# Mutating a nanobody against a Chloroflexota ester cyclase

The starting design is a 113-residue nanobody that sits on a mostly helical patch of an ester cyclase from a Chloroflexota bacterium, using all three CDRs and part of its framework. All structures and effects on binding here are computed predictions, not measurements.

Target sequence: MKKPIEDNLHLNVNVLDAYLYYALHSYPMASHEGDQHMRESTWETNKVLLLQLFEQAIHRGNLAIVDEIFSNDFLDHSTPGQPAGPQGVKDYFISIRTGFPDMRVAIDDIIAEGDRVVVRTTWHGTHQGTYEGVPPTGRQAARTLIQIFRIRDGRIVEEWNEGGGLLDSVQKDSR

Starting nanobody: DVQLQASGGGSVQAGGSLRLSCVASQNLDQFFSMGWYRQVPGSQRERVALIIEEATAYAGSVEGRFTISRDNAKNSIYLQMNNLKPEDSAVYYCRAGGDSAYWGQGTQVTVSS

Structure prediction before any mutation:
């Protein structure tokens, strides 16, 4: 009856299937009261914030979105040494774009509940600049991340994340 | 080079309504976000409403009473404020986010008991 979660990613729902499931259960749920609509509206808004974060900050280099949607007290619990608040987030995105100017983030899964959004992403780009002290190798890099964001009053207040490093795929000569 | 002009403030009795306007000097399409902030003297500026594309977010203190909207044809962003309370009294600023952050000059809202 009990399955190890890490050993099997079959529990991940295809993004399209998850969207159809939530759309069907959310839309017909209009016969329920306004509280249900308010919660569904809030989680939909929280998803848009995260989708726009990757589009603006990574794909387009527009870092002003970070000042807009991150709390001044923001903490990334999984990145020791990153300064609190929006500046640490901007420095991180700058480092990514410096090392991998063609970086793209694919959203593999996005799930919102309550004040949290979980995003599963695939990052891929070409190592064309210095990143974490390593000069460009010209090789393709890829990684996956799972990020959990907590959002309060339309602002990201904290994050946890797990995943591989971008240089792991470059230095290991595979992926 | 982008200017935002906020207007529509004034004095109103508690329970009343006001509509703030913010006109941009350029098309709104260059901004990925727009919002309204307020500030009471001696306090930090507080965001009360945000719009990114069609998604909106509100501070808990104004949810259900305030509505942000935009009219791209008029290069304008609005804040409809209903059921106003004395604690809503503040200077209100509009903000637009693009390559940089742009701010309006502010408009005073005063709500009497």
């Amino acid at each position: 009856m009990k399955k190890p979660i890490e050993d099997n990613l079959h529990l991940n729902v295809n993004v399209l299937d998850a969207y159809l499931y939530y759309a069907l259960h959310s839309y017909p749920m209009a016969s329920h009261e306004g509280d249900q609509h308010m919660r569904e509206s809030t989680w939909e808004t929280n998803k848009v914030l995260l989708l726009q974060l990757f589009e603006q900050a990574i794909h387009r280099g527009n870092l002003a979105i970070v000042d807009e949607i991150f709390s001044n007290d923001f903490l990334d619990h999984s990145t020791p040494g990153q300064p609190a608040g929006p500046q640490g987030v901007k420095d991180y995105f700058i480092s990514i774009r410096t090392g991998f100017p063609d970086m793209r983030v694919a959203i593999d899964d996005i799930i919102a509940e309550g004040d949290r959004v979980v995003v599963r992403t695939t990052w891929h780009g070409t190592h064309q600049g210095t990143y974490e002290g390593v000069p460009p190798t010209g090789r393709q890099a890829a990684r996956t991340l799972i990020q959990i964001f907590r959002i309060r009053d339309g602002r990201i207040v904290e994050e946890w994340n797990e995943g591989g490093g971008l240089l792991d795929s470059v230095q290991k000569d595979s992926r | 080079d982008v200017q935002l002009q906020a207007s529509g403030g004034g004095s109103v009795q508690a329970g009343g309504s006001l509509r703030l306007s913010c006109v941009a000097s350029q098309n709104l399409d260059q901004f990925f976000s727009m919002g309204w902030y307020r500030q009471v003297p001696g306090s930090q500026r507080e965001r009360v409403a945000l719009i990114i594309e069609e998604a909106t977010a509100y501070a808990g203190s104004v949810e259900g009473r305030f509505t942000i909207s935009r009219d791209n044809a008029k290069n304008s962003i609005y804040l409809q404020m209903n059921n106003l309370k004395p604690e809503d009294s503040a200077v209100y600023y509009c903000r637009a986010g693009g390559d940089s952050a742009y701010w309006g000059q502010g408009t005073q809202v005063t709500v009497s008991s």

Numbering is sequential along each chain and follows no antibody scheme. In CDR1, Phe32 rests against target Gln56, Ala64 and Ile65. Ser33 hydrogen bonds to target Glu68, which also forms a salt bridge with Arg95 of CDR3. In CDR2, Ile52 meets target Gln52, Ala55 lies against target Thr45 and Val48, and the Thr56 backbone hydrogen bonds to that same threonine. Framework Arg47 hydrogen bonds to the target backbone at Glu68 and Gly154, and leans on target Arg155 despite their like charges.

Each design is made from the best one so far, called the parent, and compared with it.

## Around the three CDRs

If Gln30Asp is engineered into this binder, the target is predicted to find it a tighter partner. Neither side chain makes a lasting contact with the target from this CDR1 position, so the contacts do not explain the gain. Asp30 is carried forward.

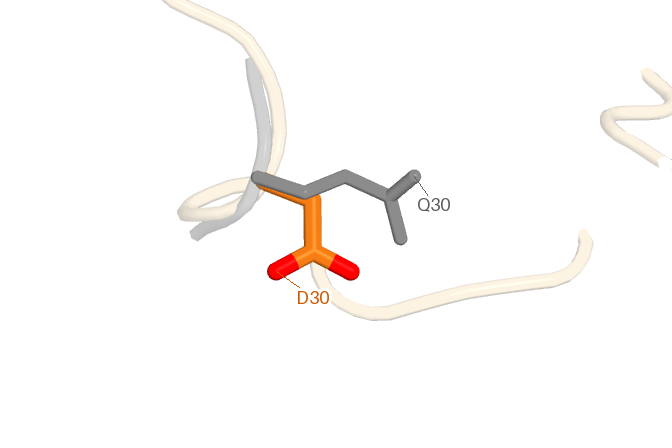
Gln30Asp, with the old binder overlaid on the new pose, the old side chain gray and the new one orange; target residues, blue in these close-ups, are too distant to appear. In every panel, a dashed line is a polar contact in that particular model; the text counts only contacts that most of the models share.

The Glu53Ile variant, modelled with the target, is seemingly a much weaker binder. Glu53 in CDR2 lies at the fringe of target Gln52, yet with isoleucine the nanobody has no reliable placement. A stiff, branched hydrophobe may fit poorly beside this polar residue. The parent stays.

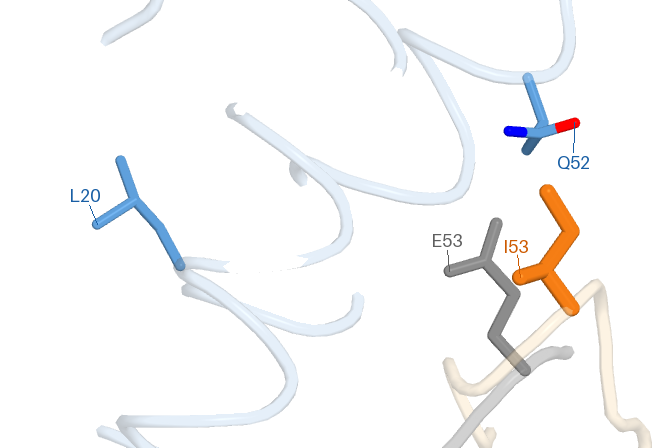
Glu53Ile, with target Leu20 and Gln52.

Gly97Ala probably leaves the nanobody binding more tightly, going by the prediction. Glycine has no steady contact here in CDR3, whereas alanine rests against target Glu68. Binder Phe32 and Ser33 also close in on that glutamate, and Ser33 regains its starting hydrogen bond to it, while binder Tyr37 loses one. The added methyl seems to improve the fit around Glu68, and Ala97 is kept.

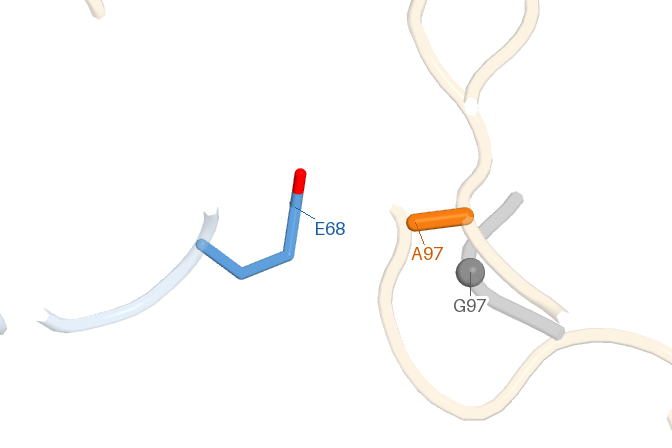
Gly97Ala, with target Glu68.

Phe32Ile yields a binder expected to grip far less firmly than the parent. The ring spans target Gln56, Ala64, Ile65 and Glu68, but isoleucine only grazes Ala64. The nanobody shifts, binder Ile52 trades target Leu49 for Ile65, and binder Arg47 loses a hydrogen bond to the backbone of target Asp153. The smaller side chain apparently cannot cover the patch, so Phe32 stays.

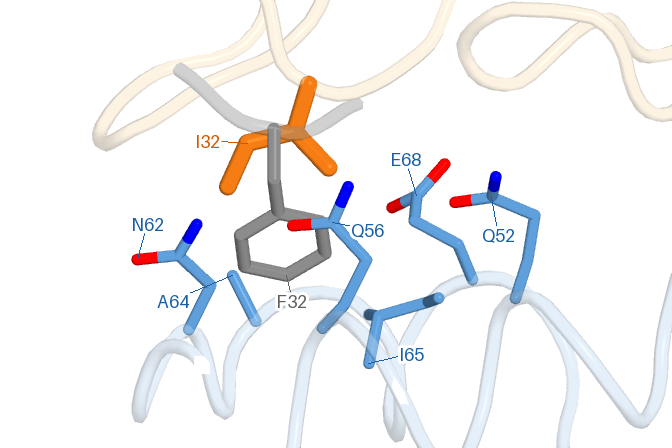
Phe32Ile, with target Gln52, Gln56, Asn62, Ala64, Ile65 and Glu68.

With Ala57Ile+Ala59His, predicted binding improves. Ala57 in CDR2 only brushes the target, while isoleucine reaches target Thr45, Leu49 and Gly154. His59 makes no steady contact where alanine had a faint one with target Asp153. The pose moves, costing hydrogen bonds from binder Glu53 to target Gln52 and from the binder's Gly98 backbone to target Asn62. Extra nonpolar packing is a plausible benefit, but neither mutation is tested alone. Both join the parent.

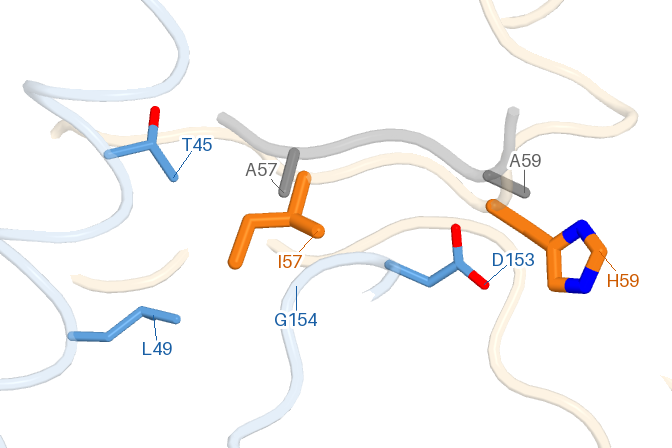
Ala57Ile+Ala59His, with target Thr45, Leu49, Asp153 and Gly154.

## The target's helical face, from Val48 to Ile69

Put Phe32Val+Arg95Ile into the parent, and the target is expected to find it a far looser partner. The pair removes both the aromatic ring and the salt bridge to target Glu68, and no dependable pose emerges. Either loss could contribute, and neither mutation is kept.

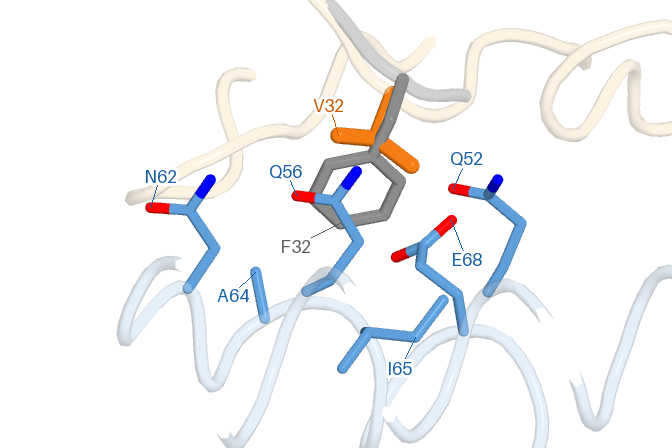
Phe32Val from the double mutant, overlaid on the earlier pose, with target Gln56, Ala64, Ile65 and Glu68 among the residues drawn.

Modelled on its own, Phe32Val also looks like a much weaker binder. Valine touches target Asn62 and Ile65 but gives up Gln56, Ala64 and Glu68. The shifted pose gains a salt bridge from binder Glu53 to target Arg60, while binder Arg47 lets go of target Asp153 and Arg155. Replacing the ring is thus costly even with Arg95 present, and the parent stands.

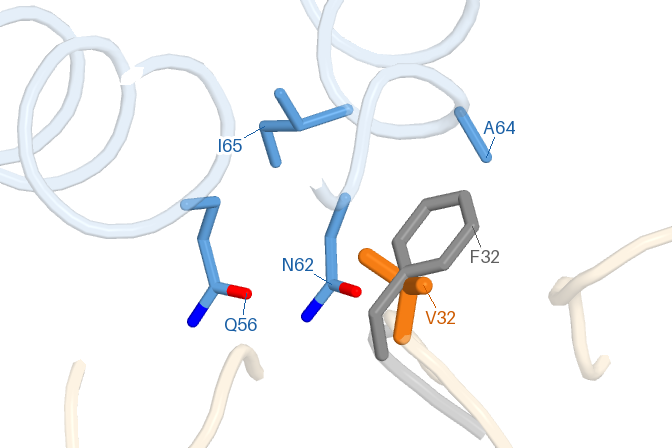
Phe32Val, with the old binder overlaid on the new pose beside target Gln56, Asn62, Ala64 and Ile65.

Phe32Leu is predicted to leave the nanobody binding far less tightly. Leucine keeps the contacts with target Gln56, Ala64 and Ile65 but misses Glu68. The pose slides, and binder Ile52 and Ala55 come off target Leu49 and Thr45, respectively. Hydrophobicity alone seems insufficient, and the ring's reach or flatness may matter. Leucine is dropped.

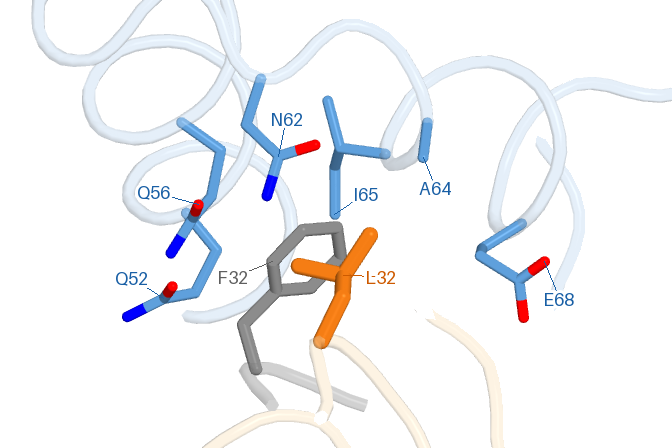
Phe32Leu, with target Gln52, Gln56, Asn62, Ala64, Ile65 and Glu68.

Phe32Tyr+Arg95Asn gives a binder with a much weaker computed grip than the parent, and no trustworthy pose. Tyrosine adds a hydroxyl to the ring that lay across the helices, while short, neutral asparagine cannot form the salt bridge to target Glu68. Their effects cannot be separated, and both are discarded.

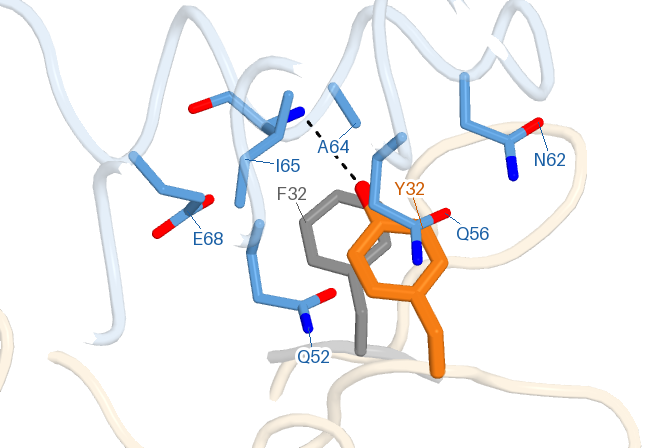
Phe32Tyr from the double mutant, with target residues including Gln56, Ala64, Ile65 and Glu68.

Predicted binding with Ile52Trp+Asp99Leu worsens sharply. Tryptophan keeps isoleucine's contacts with target Leu49 and Gln52, adds Val48, Ile65 and Ile69, and hydrogen bonds to Glu68. Binder Leu99 makes a backbone hydrogen bond to target Asn62, which aspartate only skimmed. However, the nanobody moves, and its Arg47, Glu53 and Ala55 lose contacts. The bulky indole may be displacing its neighbours, though the pair leaves the cause open. The parent is unchanged.

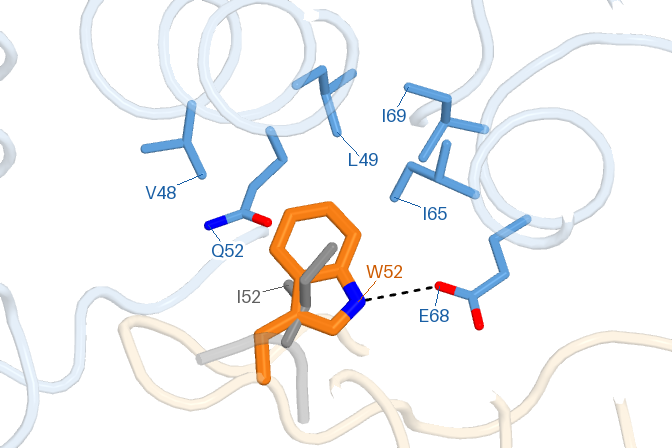
Ile52Trp, with the old binder overlaid on the new pose beside target Val48, Leu49, Gln52, Ile65, Glu68 and Ile69.

If Phe32Ile is made again, now alongside Ile57 and His59, the predicted result is a far looser partner. Isoleucine merely brushes target Gln56, Asn62 and Ile65, and in the shifted pose binder Arg95 and Ala97 no longer press against target Glu68. The newer CDR2 evidently does not compensate for the missing ring, so Phe32 remains.

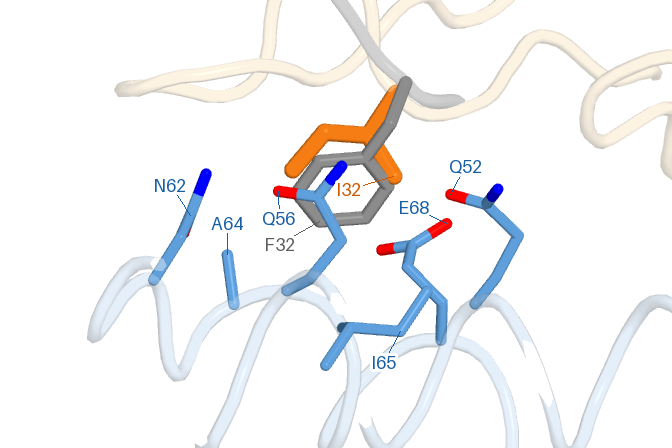
Phe32Ile in the newer parent, with target residues including Gln56, Asn62, Ile65 and Glu68.

## Target Glu68 and its neighbours

The Ala101Phe variant, modelled in the complex, appears to be a much weaker binder. Alanine in CDR3 hardly reaches target Ala64, while phenylalanine lies against Ala64, Asp67 and Glu68. Binder Tyr37 and Leu50 gain contacts with that glutamate, but Arg95 and Ala97 lose their packing against it. The ring may disturb an arrangement worth more than the surface it adds. Ala101 stays.

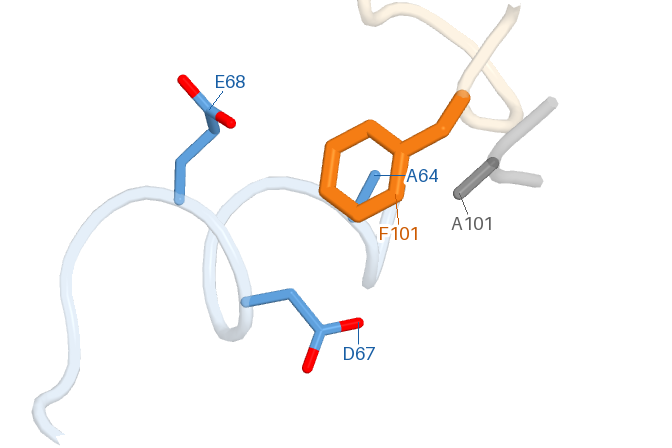
Ala101Phe, with target Ala64, Asp67 and Glu68.

Phe32Asp is expected to leave the nanobody binding far less tightly, and the complex has no convincing pose. Aspartate replaces the broad ring with a small negative group near target Ala64, Ile65 and Glu68, probably combining lost packing with charge repulsion. It is not carried forward.

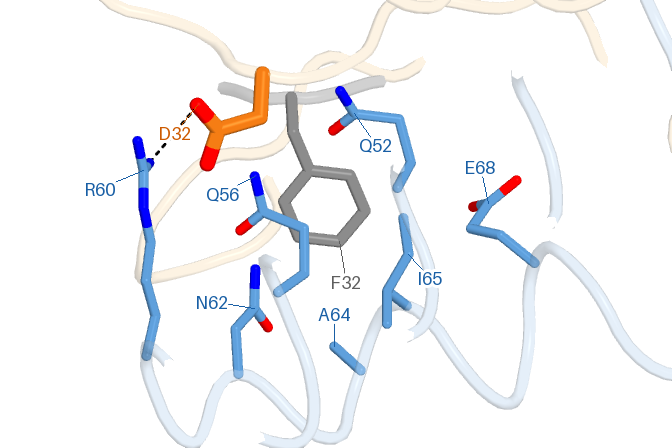
Phe32Asp, with target residues including Gln56, Arg60, Ala64, Ile65 and Glu68.

Phe32Tyr+Ser33Arg yields a binder predicted to hold much less firmly than the parent, again without a reliable placement. Arginine might seem a natural partner for target Glu68, but it needs far more room than the serine already hydrogen bonding there. Tyrosine could equally upset the ring's fit, so the cause is unresolved. Both are dropped.

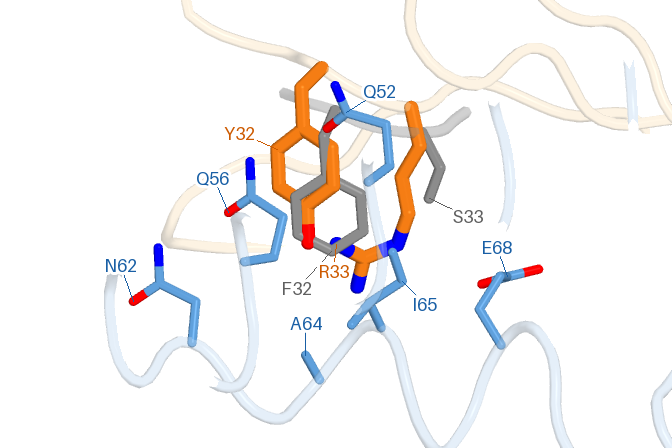
Phe32Tyr+Ser33Arg, with target residues including Gln56, Ala64, Ile65 and Glu68.

With Leu50Phe+Arg95Asn, computed binding worsens greatly. Binder position 50 stays marginal, grazing target Leu49 and Gly154 instead of Glu68. Asn95 hydrogen bonds to target Glu68 but lacks arginine's salt bridge and packing, and the pose shifts. Losing the charge pair is a reasonable explanation, though Phe50 may contribute. The parent is retained.

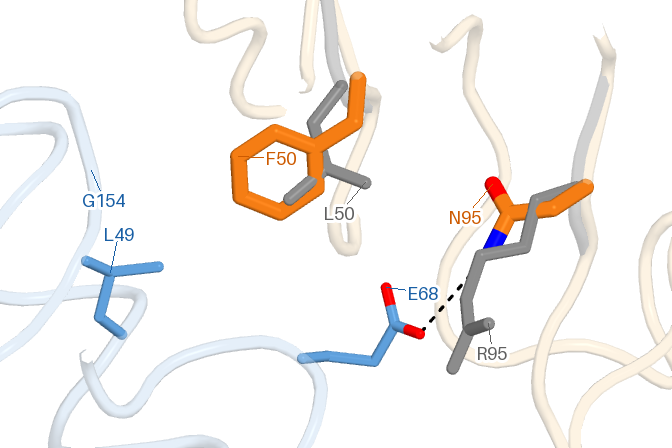
Leu50Phe+Arg95Asn, with the old binder overlaid on the new pose beside target Leu49, Glu68 and Gly154.

## The CDR2 and CDR3 edges

Engineer Glu53Ala into the parent, and the target is predicted to find it a tighter partner. Both side chains rest against target Gln52, and the glutamate's hydrogen bond there is already gone in this parent. Alanine may keep the contact without the cost of partly burying a charge. Since isoleucine fares badly here in an earlier parent, small size probably matters too. Ala53 is kept.

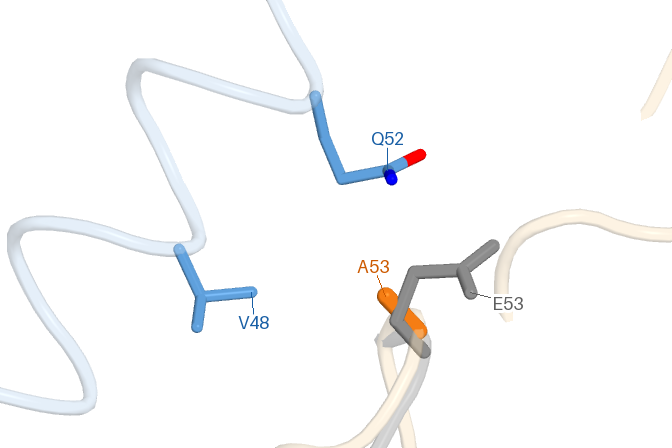
Glu53Ala, with target Val48 and Gln52.

The modelled Ser100Ala variant is seemingly no different as a binder. Serine and alanine both just skim target Ala64, suggesting that the hydroxyl contributes little. The parent keeps Ser100.

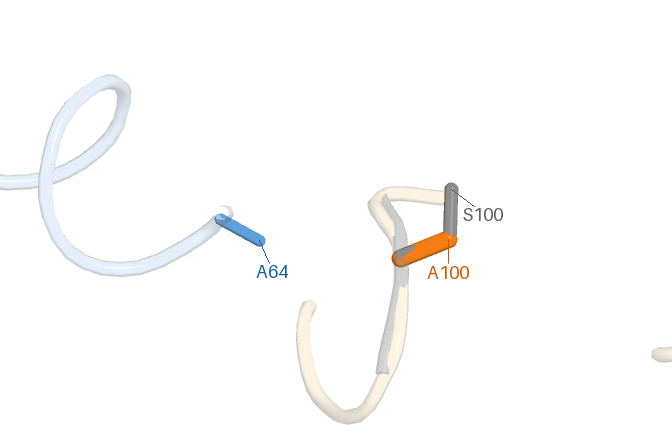
Ser100Ala, with target Ala64.

## The whole interface

The best design is Gln30Asp+Glu53Ala+Ala57Ile+Ala59His+Gly97Ala. It is predicted to bind far better than the starting nanobody, with a confidently modelled interface.

Final sequence: DVQLQASGGGSVQAGGSLRLSCVASQNLDDFFSMGWYRQVPGSQRERVALIIAEATIYHGSVEGRFTISRDNAKNSIYLQMNNLKPEDSAVYYCRAAGDSAYWGQGTQVTVSS

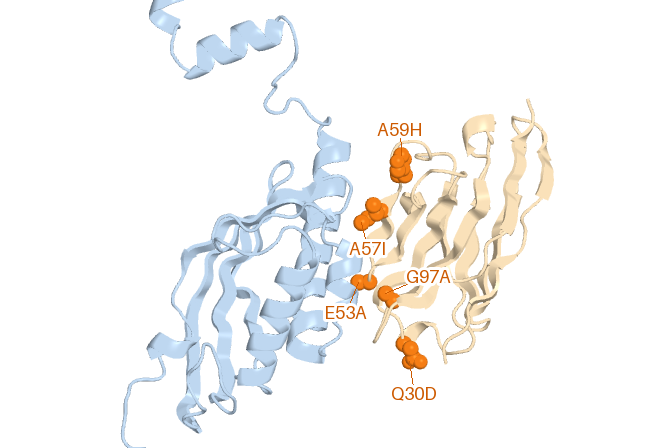
The final complex, with the target pale blue, the binder pale orange and side chains that differ from the start as orange spheres.

The predictions most clearly favor phenylalanine at binder position 32, spanning target Gln56, Ala64, Ile65 and Glu68. Isoleucine, valine, leucine and aspartate each fare far worse, and tyrosine appears only in poorly faring pairs. Around target Glu68, the favored arrangement is a small hydrogen bonding residue at binder position 33, a methyl at 97 and arginine at 95, although Ser33 and Arg95 are never mutated alone.

In CDR2, the predictions favor modest nonpolar side chains: Ile52 against target Leu49 and Gln52, Ala53 against Gln52, Ala55 against Thr45 and Val48, and Ile57 against Thr45 and Gly154. Framework Arg47, never mutated, hydrogen bonds to the target backbone at Glu68, Asp153 and Gly154, and several disfavored designs lose its bond to Asp153.

They argue against replacing the Phe32 ring, giving up the salt bridge, putting isoleucine at binder position 53 or crowding target Glu68 with further large aromatics. On this surface, designs that add contacts by adding that much bulk also lose existing ones, and their predicted binding falls.